Q: What chemical problem does this site pose to a binder?

A: The target is a TOG domain-containing protein from carrot, Daucus carota subsp. sativus. Its mostly helical site mixes greasy side chains with charged ones, so a binder must cover the former without burying the latter unpaired. Every structure and outcome here is a computed prediction, not a measurement.

Q: The target sequence is: MVAMKAIEKIVANLGATNINGHLEELLVDGILYAFKEQTSSDIFNMTLNGFVVVLNSLEWRVRPYLPQICDTIKVCLDNKSCKVRQKAAYAISQIAGVLKQCEEEQLMANLGVVLHEKLAEECPEVLGSVMEALKAIKHHQ

The starting design, a 64-residue minibinder, is: SSNSTPEERKARLYRALPIIRQMGAAIDAGDKDRFQELLQQLLPVAPDRNGDKRYMALHPEEFA

In silico complex, binder last:
């Protein structure tokens, strides 16, 4: 079983209240490590999916990890794979609310700038996801 | 946040990855006893001084 899928299942099975700070840090490190060690589009998609799952489950507790998560998403917005770029934009739309909850206005503004640069995207599915992400960021500002 | 070096964090993660994979498999199998055994192996060796207090507050029945 790919470690990324196992992390998703662990978070879903335990729930936020049963994950202490040490386990939380270890699971987030696992997601970030999988990204750093792999270059296939499947691993990038799983990493982005893992970020969405962890952020939705742990909410405000992820604040210390948000800079690294946002940096990873920004790198994926420049991936050669249309699927990876689309998933990266989708991930931003899903985390905008958590960014607002954590009062990460600088990270939100930076993601907005990067997304505006992506309005020239040639892939229609990516452009659609970029527009939805911009709407999500604007809604929370 | 932690006083761990990047090398220490990587070493902890390498030890944890096989356990994490087995926990996923235990969930798929519905093997609750195996999942709990693996969780105890994953819950850390190295102290997280703030996390330990927070964990104990969230799980008082485990420390009765």
């Amino acid at each position: 079983m790919v470690a990324m899928k196992a992390i998703e299942k662990i978070v879903a099975n335990l729930g936020a209240t049963n994950i202490n700070g040490h386990l939380e840090e270890l699971l987030v490190d696992g997601i970030l490590y999988a990204f750093k060690e792999q270059t296939s589009s499947d691993i990038f998609n799983m990493t982005l999916n893992g970020f969405v799952v962890v952020l939705n489950s742990l909410e405000w507790r992820v604040r210390p990890y948000l800079p690294q998560i946002c940096d990873t998403i920004k790198v994926c917005l420049d991936n050669k794979s249309c699927k990876v770029r689309q998933k990266a934009a989708y991930a931003i739309s899903q985390i905008a609310g958590v960014l607002k909850q954590c009062e990460e206005e600088q990270l939100m503004a930076n993601l907005g700038v990067v997304l505006h640069e992506k309005l020239a995207e040639e892939c229609p599915e990516v452009l659609g996801s970029v527009m939805e992400a911009l709407k999500a960021i604007k809604h929370h500002q | 946040s932690s006083n761990s070096t990047p090398e220490e964090r990587k070493a902890r993660l390498y030890r944890a990855l096989p356990i994490i994979r087995q926990m996923g498999a235990a969930i798929d199998a519905g093997d609750k006893d195996r999942f709990q055994e693996l969780l105890q192996q994953l819950l850390p060796v190295a102290p997280d001084r703030n996390g330990d207090k927070r964990y104990m507050a969230l799980h008082p029945e485990e420390f009765a």

That is the first reference, and each mutant is made from the best design so far. How would the binder fare with Ile27Leu + Gly51Pro?

A: Likely far worse than the reference. Binder Ile27 rests against target Lys9, Ile10 and Asn13, while binder Gly51 makes no lasting contact. The mutant cannot be placed reliably. Proline may strain the third helix, or leucine may fit poorly.

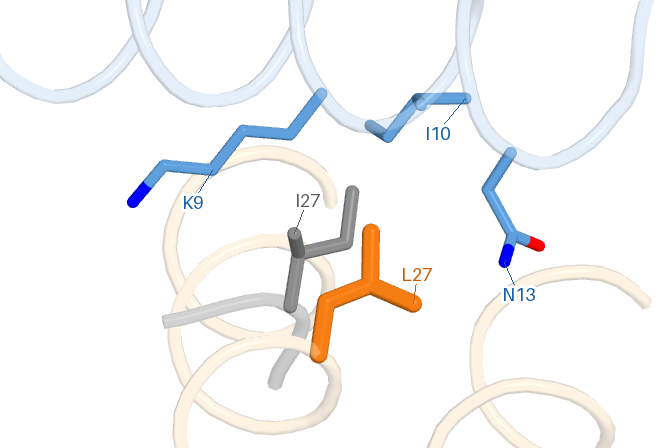
Ile27Leu beside target Lys9, Ile10 and Asn13, with the old side chain gray, the new one orange and target residues blue. Dashes in these pictures mark polar contacts in a single prediction; the text counts only contacts that most of the models share.

Q: Is Met23Trp + Ala25Leu predicted to bind tighter, looser or the same?

A: Looser. Tryptophan keeps methionine's contact with target Ile10 and adds Leu14 and Leu23, while the new leucine settles against target Met1. But the binder shifts, parting its Ile20 from target Ile10 and its Leu42 from target Leu23. The extra bulk seems to displace existing packing.

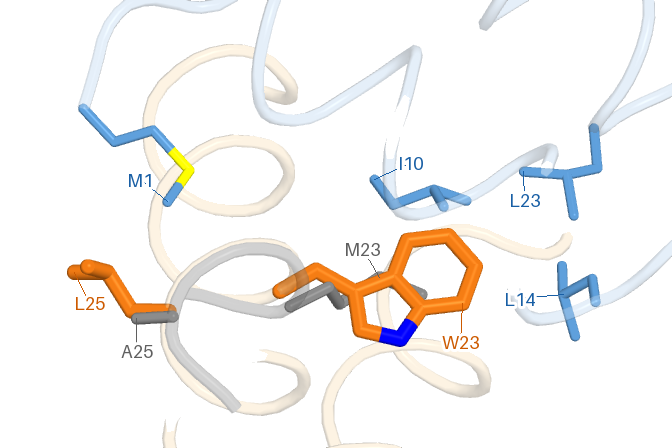
Met23Trp + Ala25Leu with target Met1, Ile10, Leu14 and Leu23.

Q: Is the expected effect of Arg21Lys + Leu43Ile on affinity enhancing, neutral or detrimental?

A: Detrimental. Lysine touches target Ala3 as arginine does, but isoleucine loses leucine's contact with target Leu23, perhaps because it branches closer to the backbone. Binder Asp28 also stops nestling against target Lys9.

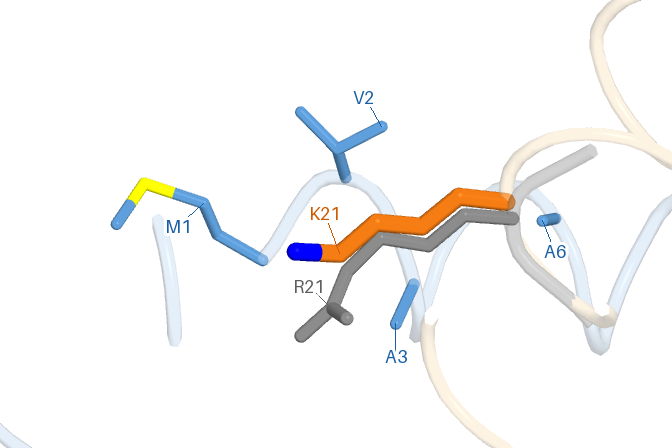
Arg21Lys near target Met1, Val2, Ala3 and Ala6.

Q: How would Arg21Gln + Ala25Ile fare?

A: Likely worse than the reference. Glutamine keeps the contact with target Ala3 and adds Val2, while isoleucine loses alanine's faint touch on target Met1. These small changes explain little, though the lost positive charge may matter.

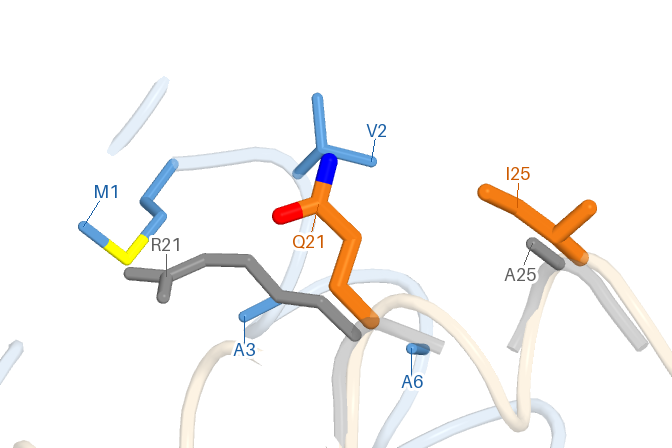
Arg21Gln + Ala25Ile near target Met1, Val2, Ala3 and Ala6.

Q: What is the verdict on Ala46Phe + Arg54Phe?

A: Much looser predicted binding, with no dependable placement. Binder Ala46 just grazes target His22, and binder Arg54 has no regular partner. A ring at 46 may be too large for the space, but neither swap is tested alone.

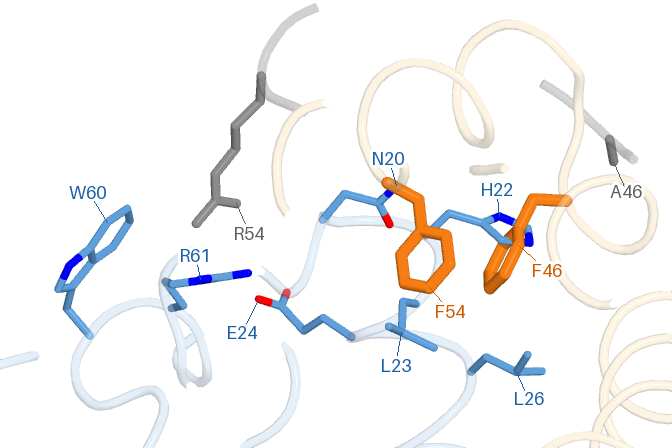
Ala46Phe + Arg54Phe laid onto the earlier design's pose, near target His22, Leu23, Leu26 and Trp60.

Q: How would you classify Leu13Ile + Tyr14Met?

A: Strongly detrimental to predicted affinity. Isoleucine keeps target Gly30 and Tyr33 and adds Asp29. Methionine still lies against target Tyr33 but loses tyrosine's hydrogen bond to it. Binder Ile20 gains target Ile7, yet binder Arg9 loses its salt bridge to target Asp29. The polar losses may outweigh the added packing.

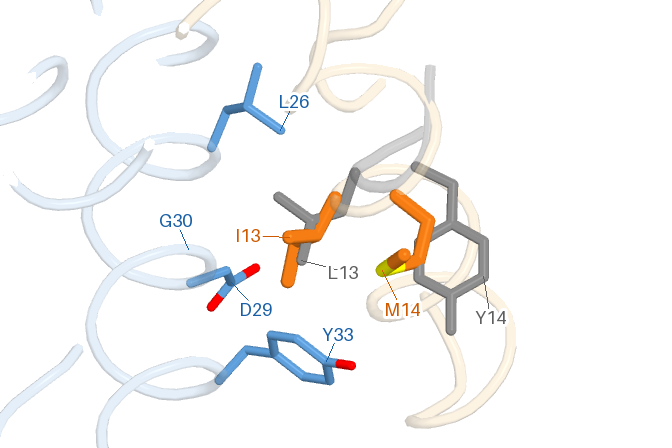
Leu13Ile + Tyr14Met with target Leu26, Asp29, Gly30 and Tyr33.

Q: Suppose the binder carries Arg21Met + Pro44Asn?

A: It likely does far worse than the reference. Methionine keeps target Ala3 and adds Val2, and neither residue at binder position 44 engages the target. The contacts do not account for so large a drop.

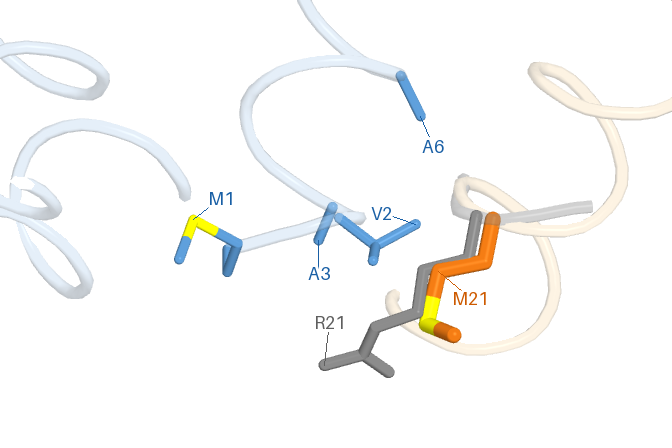
Arg21Met near target Met1, Val2, Ala3 and Ala6.

Q: Tighter, looser or the same with Leu13Arg + Tyr14Arg?

A: Looser, in the prediction. Binder Arg13 keeps target Tyr33, gives up Gly30 and forms a salt bridge with Asp29, while binder Arg9 loses its own bridge to that aspartate. One ion pair apparently just replaces another. Binder Arg14, meanwhile, retains none of tyrosine's hold on target Tyr33.

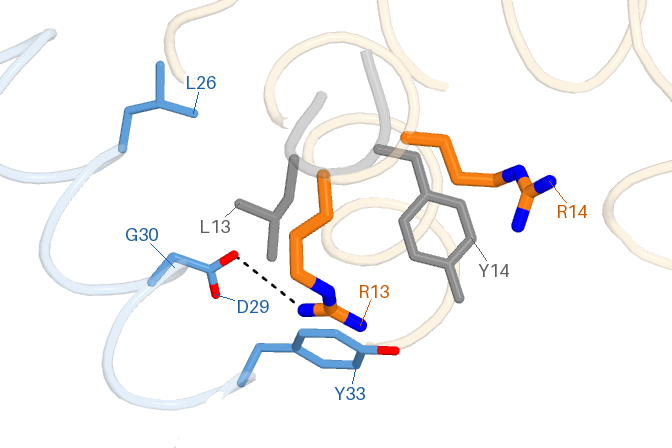
Leu13Arg + Tyr14Arg with target Leu26, Asp29, Gly30 and Tyr33.

Q: What effect on affinity is expected from Arg9Lys + Gly51Tyr?

A: A strongly detrimental one. Arginine's salt bridge to target Asp29 gives way to lysine's glancing contact with Asp29 and Gln68. The new tyrosine only skims target Gly21 and His22. Lysine keeps the charge, so arginine's reach and forked tip may be what count.

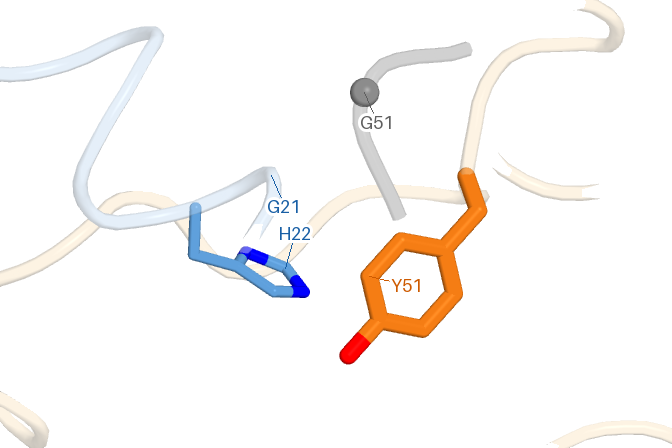
Gly51Tyr near target Gly21 and His22, with the old binder laid onto the new pose.

Q: How would Arg9Glu + Leu43Asn compare?

A: Likely far worse than the reference, and no trustworthy complex emerges. Glutamate puts a negative charge where arginine pairs with target Asp29, which plausibly repels it. Asparagine also replaces the leucine touching target Leu23, and its share of the loss is unknown.

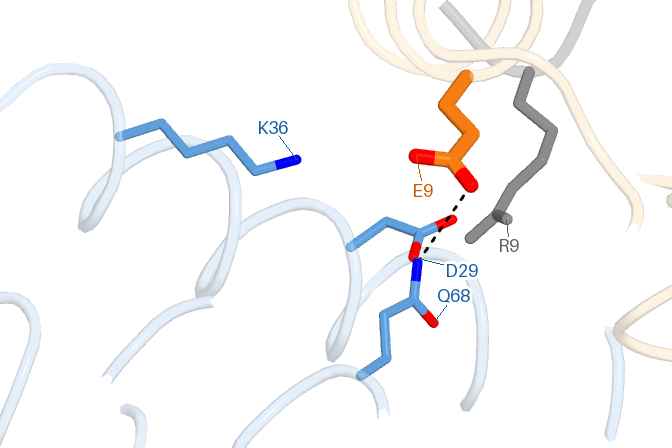
Arg9Glu near target Asp29, Lys36 and Gln68.

Q: Your verdict on Tyr14Met + Leu17Gln?

A: Looser predicted binding. Methionine again touches target Tyr33 without the hydrogen bond. Binder Leu17 brushes target Ala3 and Tyr33, whereas glutamine brushes only Ala3. Both swaps seem to loosen the hold on that tyrosine.

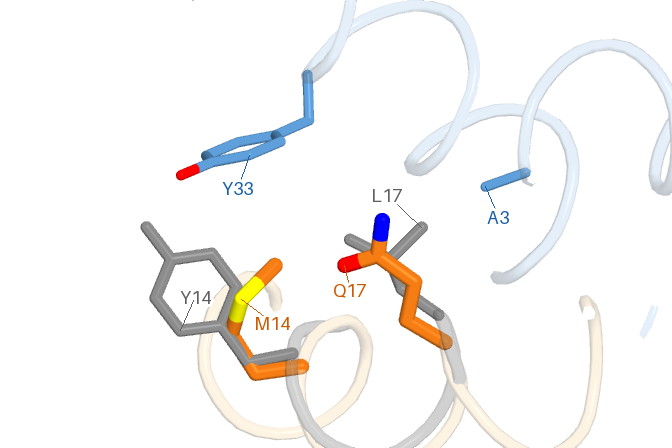
Tyr14Met + Leu17Gln with target Ala3 and Tyr33.

Q: Is Leu39Ile + Leu43Ile enhancing, neutral or detrimental?

A: It is computed to be highly detrimental, and the binder's position becomes uncertain. Binder Leu39 lightly touches target Leu14 and Leu23, and binder Leu43 leans on that same Leu23. Isoleucine is just as greasy, so shape or its weaker preference for helices may be responsible.

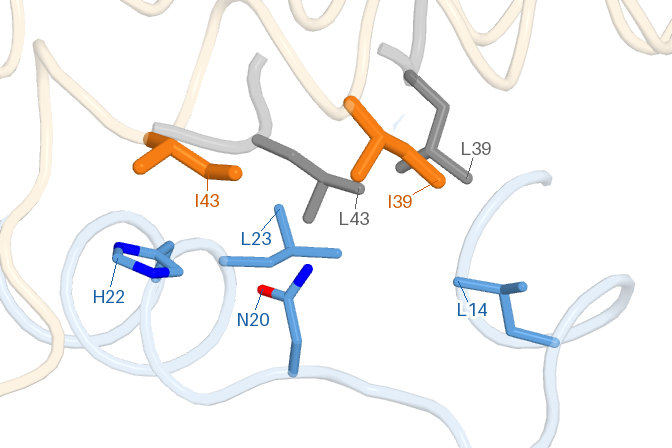
Leu39Ile + Leu43Ile near target Leu14, Asn20, His22 and Leu23.

Q: How would the binder do with Ala16Arg + Leu43Ile?

A: Likely far worse than the reference, again without a credible arrangement. Binder Ala16 sits against target Leu26, where a long, charged side chain probably finds neither room nor a partner. The isoleucine facing target Leu23 could also contribute, since every mutant carrying it loses.

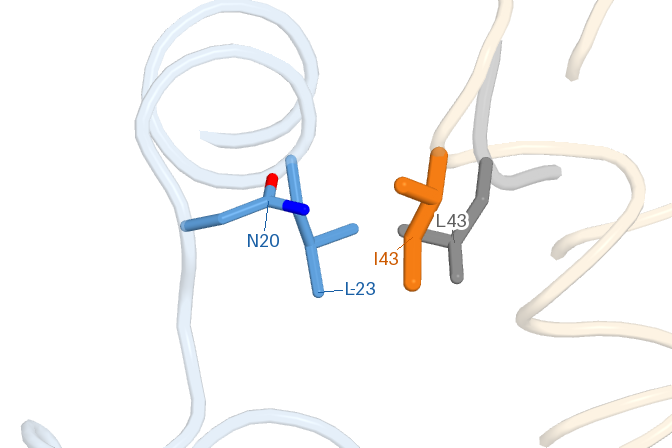
Leu43Ile near target Asn20 and Leu23.

Q: Does Pro47Ala + Arg54Tyr tighten binding, loosen it or leave it unchanged?

A: Predicted binding is tighter, and this mutant becomes the reference. Alanine meets target His22, which proline does not steadily reach, while position 54 still has no lasting contact. Binder Leu13 and Ala46 gain target Leu26, and binder Phe35 gains target Asn13, though binder Asp28 lies less snugly against target Lys9. Removing proline may let the second helix settle closer, but the credit belongs to the pair.

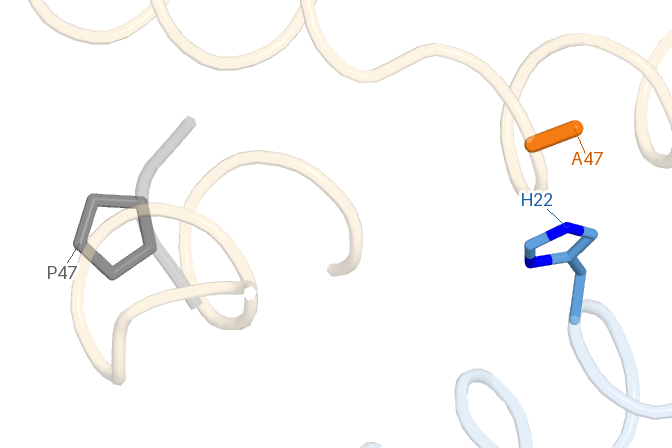
Pro47Ala beside target His22, with the old binder laid onto the new pose.

Q: On that background, how would you classify Leu43Arg + Pro44Thr?

A: Enhancing for predicted affinity, so both swaps are carried forward too. Arginine trades leucine's contact with target Leu23 for a hydrogen bond to the backbone of target Asn18, a loop residue its long side chain can reach. Threonine, like proline, stays off the target. Binder Arg21 gains a salt bridge to target Glu37, binder Leu17 closes onto target Tyr33, and binder Leu13 exchanges target Gly30 for Asp29. The benefit may therefore be spread across the interface.

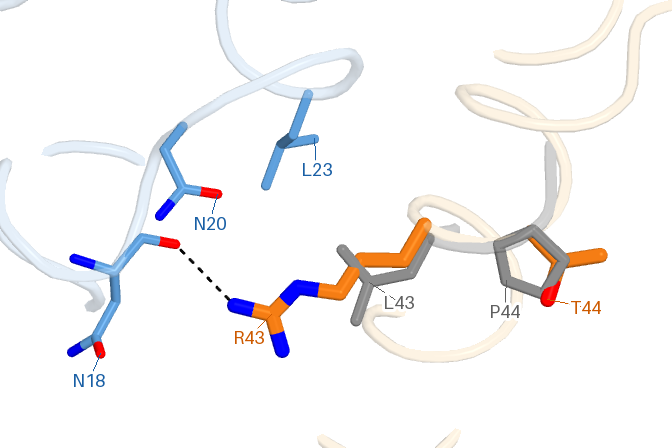
Leu43Arg + Pro44Thr with target Asn18, Asn20 and Leu23.

Q: How would Ser2Arg + Leu42Thr fare against this reference?

A: Likely far worse. Binder Leu42 presses on target Leu23 and Leu26, which the shorter, more polar threonine hardly reaches. The new arginine loses serine's faint contact with target Glu25. A few contacts form elsewhere, but binder Arg9 and Arg12 let go of that glutamate, and binder Leu17 leaves target Tyr33. Underfilling the greasy patch is a plausible cause.

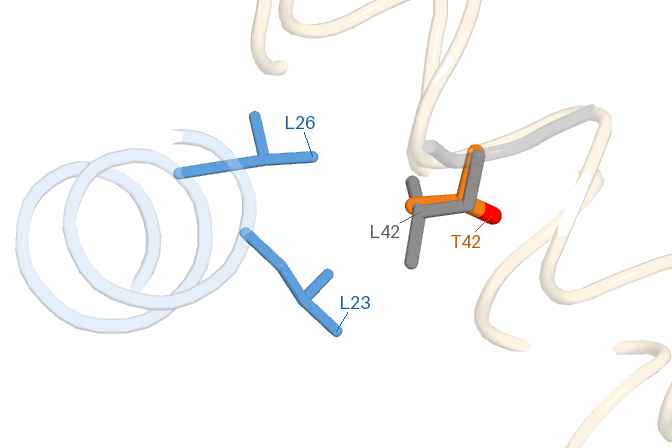
Leu42Thr with target Leu23 and Leu26.

Q: Tighter, looser or the same for Leu17Phe + Leu42Phe?

A: Looser, as modelled. Both rings keep the leucines' contacts, with binder Phe17 adding target Ala3 and binder Phe42 adding target Leu27. Binder Tyr14 even regains a hydrogen bond to target Tyr33. But binder Arg21 loses its bridge to target Glu37, and binder Ala46 leaves target Leu26, suggesting that the rings disturb the fit.

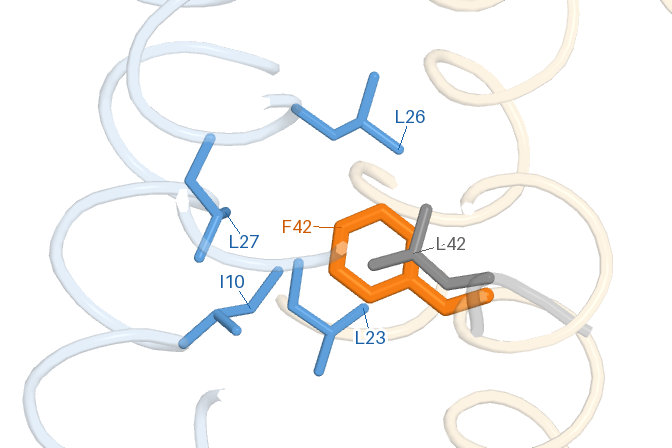
Leu42Phe among target Ile10, Leu23, Leu26 and Leu27.

Q: What is the predicted effect of Leu42Met + Ala46Glu on affinity?

A: Detrimental. Methionine keeps target Leu26 but loses Leu23. Glutamate keeps target His22 and trades Leu26 for Leu23, bringing a charge to a greasy spot, which is probably costly. Binder Arg21, Phe35 and Arg43 also lose their links to target Glu37, Asn13 and Asn18, respectively.

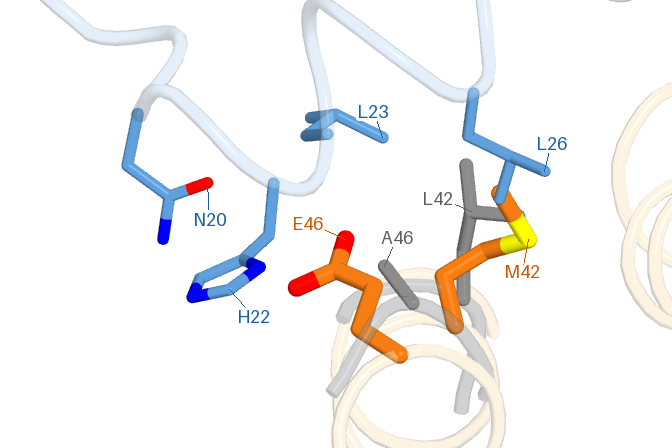
Leu42Met + Ala46Glu with target Asn20, His22, Leu23 and Leu26.

Q: How would the binder fare with Arg9Ser + Ala25Asp?

A: Likely far worse than the reference. Binder Arg9 lies along target Glu25 and pairs with Asp29, whereas serine only grazes Asp29. The new aspartate loses alanine's slight touch on target Met1. Despite some new packing, binder Arg12 loses its bridge to target Glu25, and binder Leu13 and Leu17 slip from target Asp29 and Tyr33. Leaving the acidic patch unpaired probably hurts.

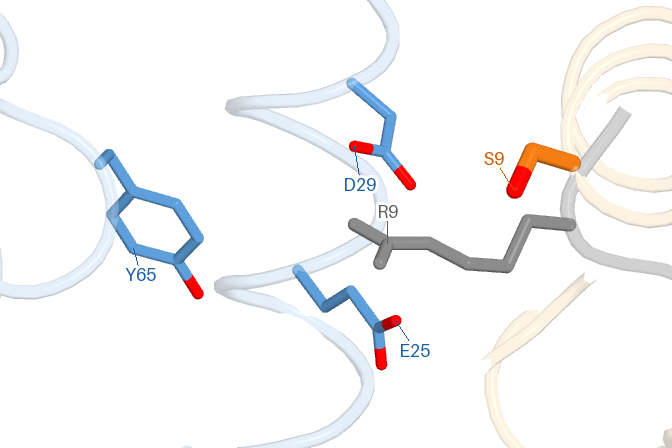
Arg9Ser near target Glu25, Asp29 and Tyr65.

Q: Which design is best overall?

A: The one carrying Leu43Arg + Pro44Thr + Pro47Ala + Arg54Tyr. It is predicted to bind far better than the start, with a confidently modelled interface.

Its sequence is: SSNSTPEERKARLYRALPIIRQMGAAIDAGDKDRFQELLQQLRTVAADRNGDKYYMALHPEEFA

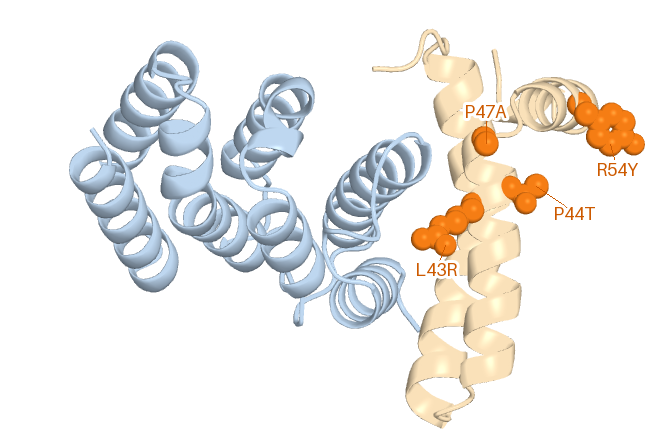
The final complex, with the target pale blue, the binder pale orange and side chains that differ from the start as orange spheres.

Q: What does this target want from a binder?

A: The predictions favor a greasy center with well-placed charges around it. In the center, binder Ile20, Met23 and Ile27 cover target Ile10, binder Phe35 and Leu39 cover target Leu14, and binder Leu42 spans target Leu23 and Leu26. Binder Leu13, Tyr14 and Leu17 gather around target Tyr33. Small alanines suit binder positions 16, 46 and 47, close against target Leu26 or His22.

Around that center, binder Arg9, Arg12 and Arg21 pair with target Asp29, Glu25 and Glu37, respectively, and binder Asp28 pairs with target Lys9. Binder Arg43 hydrogen-bonds to the backbone of target Asn18, and binder Arg49 to target His22.

Because the swaps come in pairs, lessons about single positions are inferences. Still, the predictions argue against replacing binder Arg9 or Arg21, even with lysine, against changing Leu42 or Tyr14, against isoleucine at 43, and against enlarging Ala16, Ala25 or Ala46. They favor side chains that fit the existing arrangement over bulk that adds local contacts while breaking others.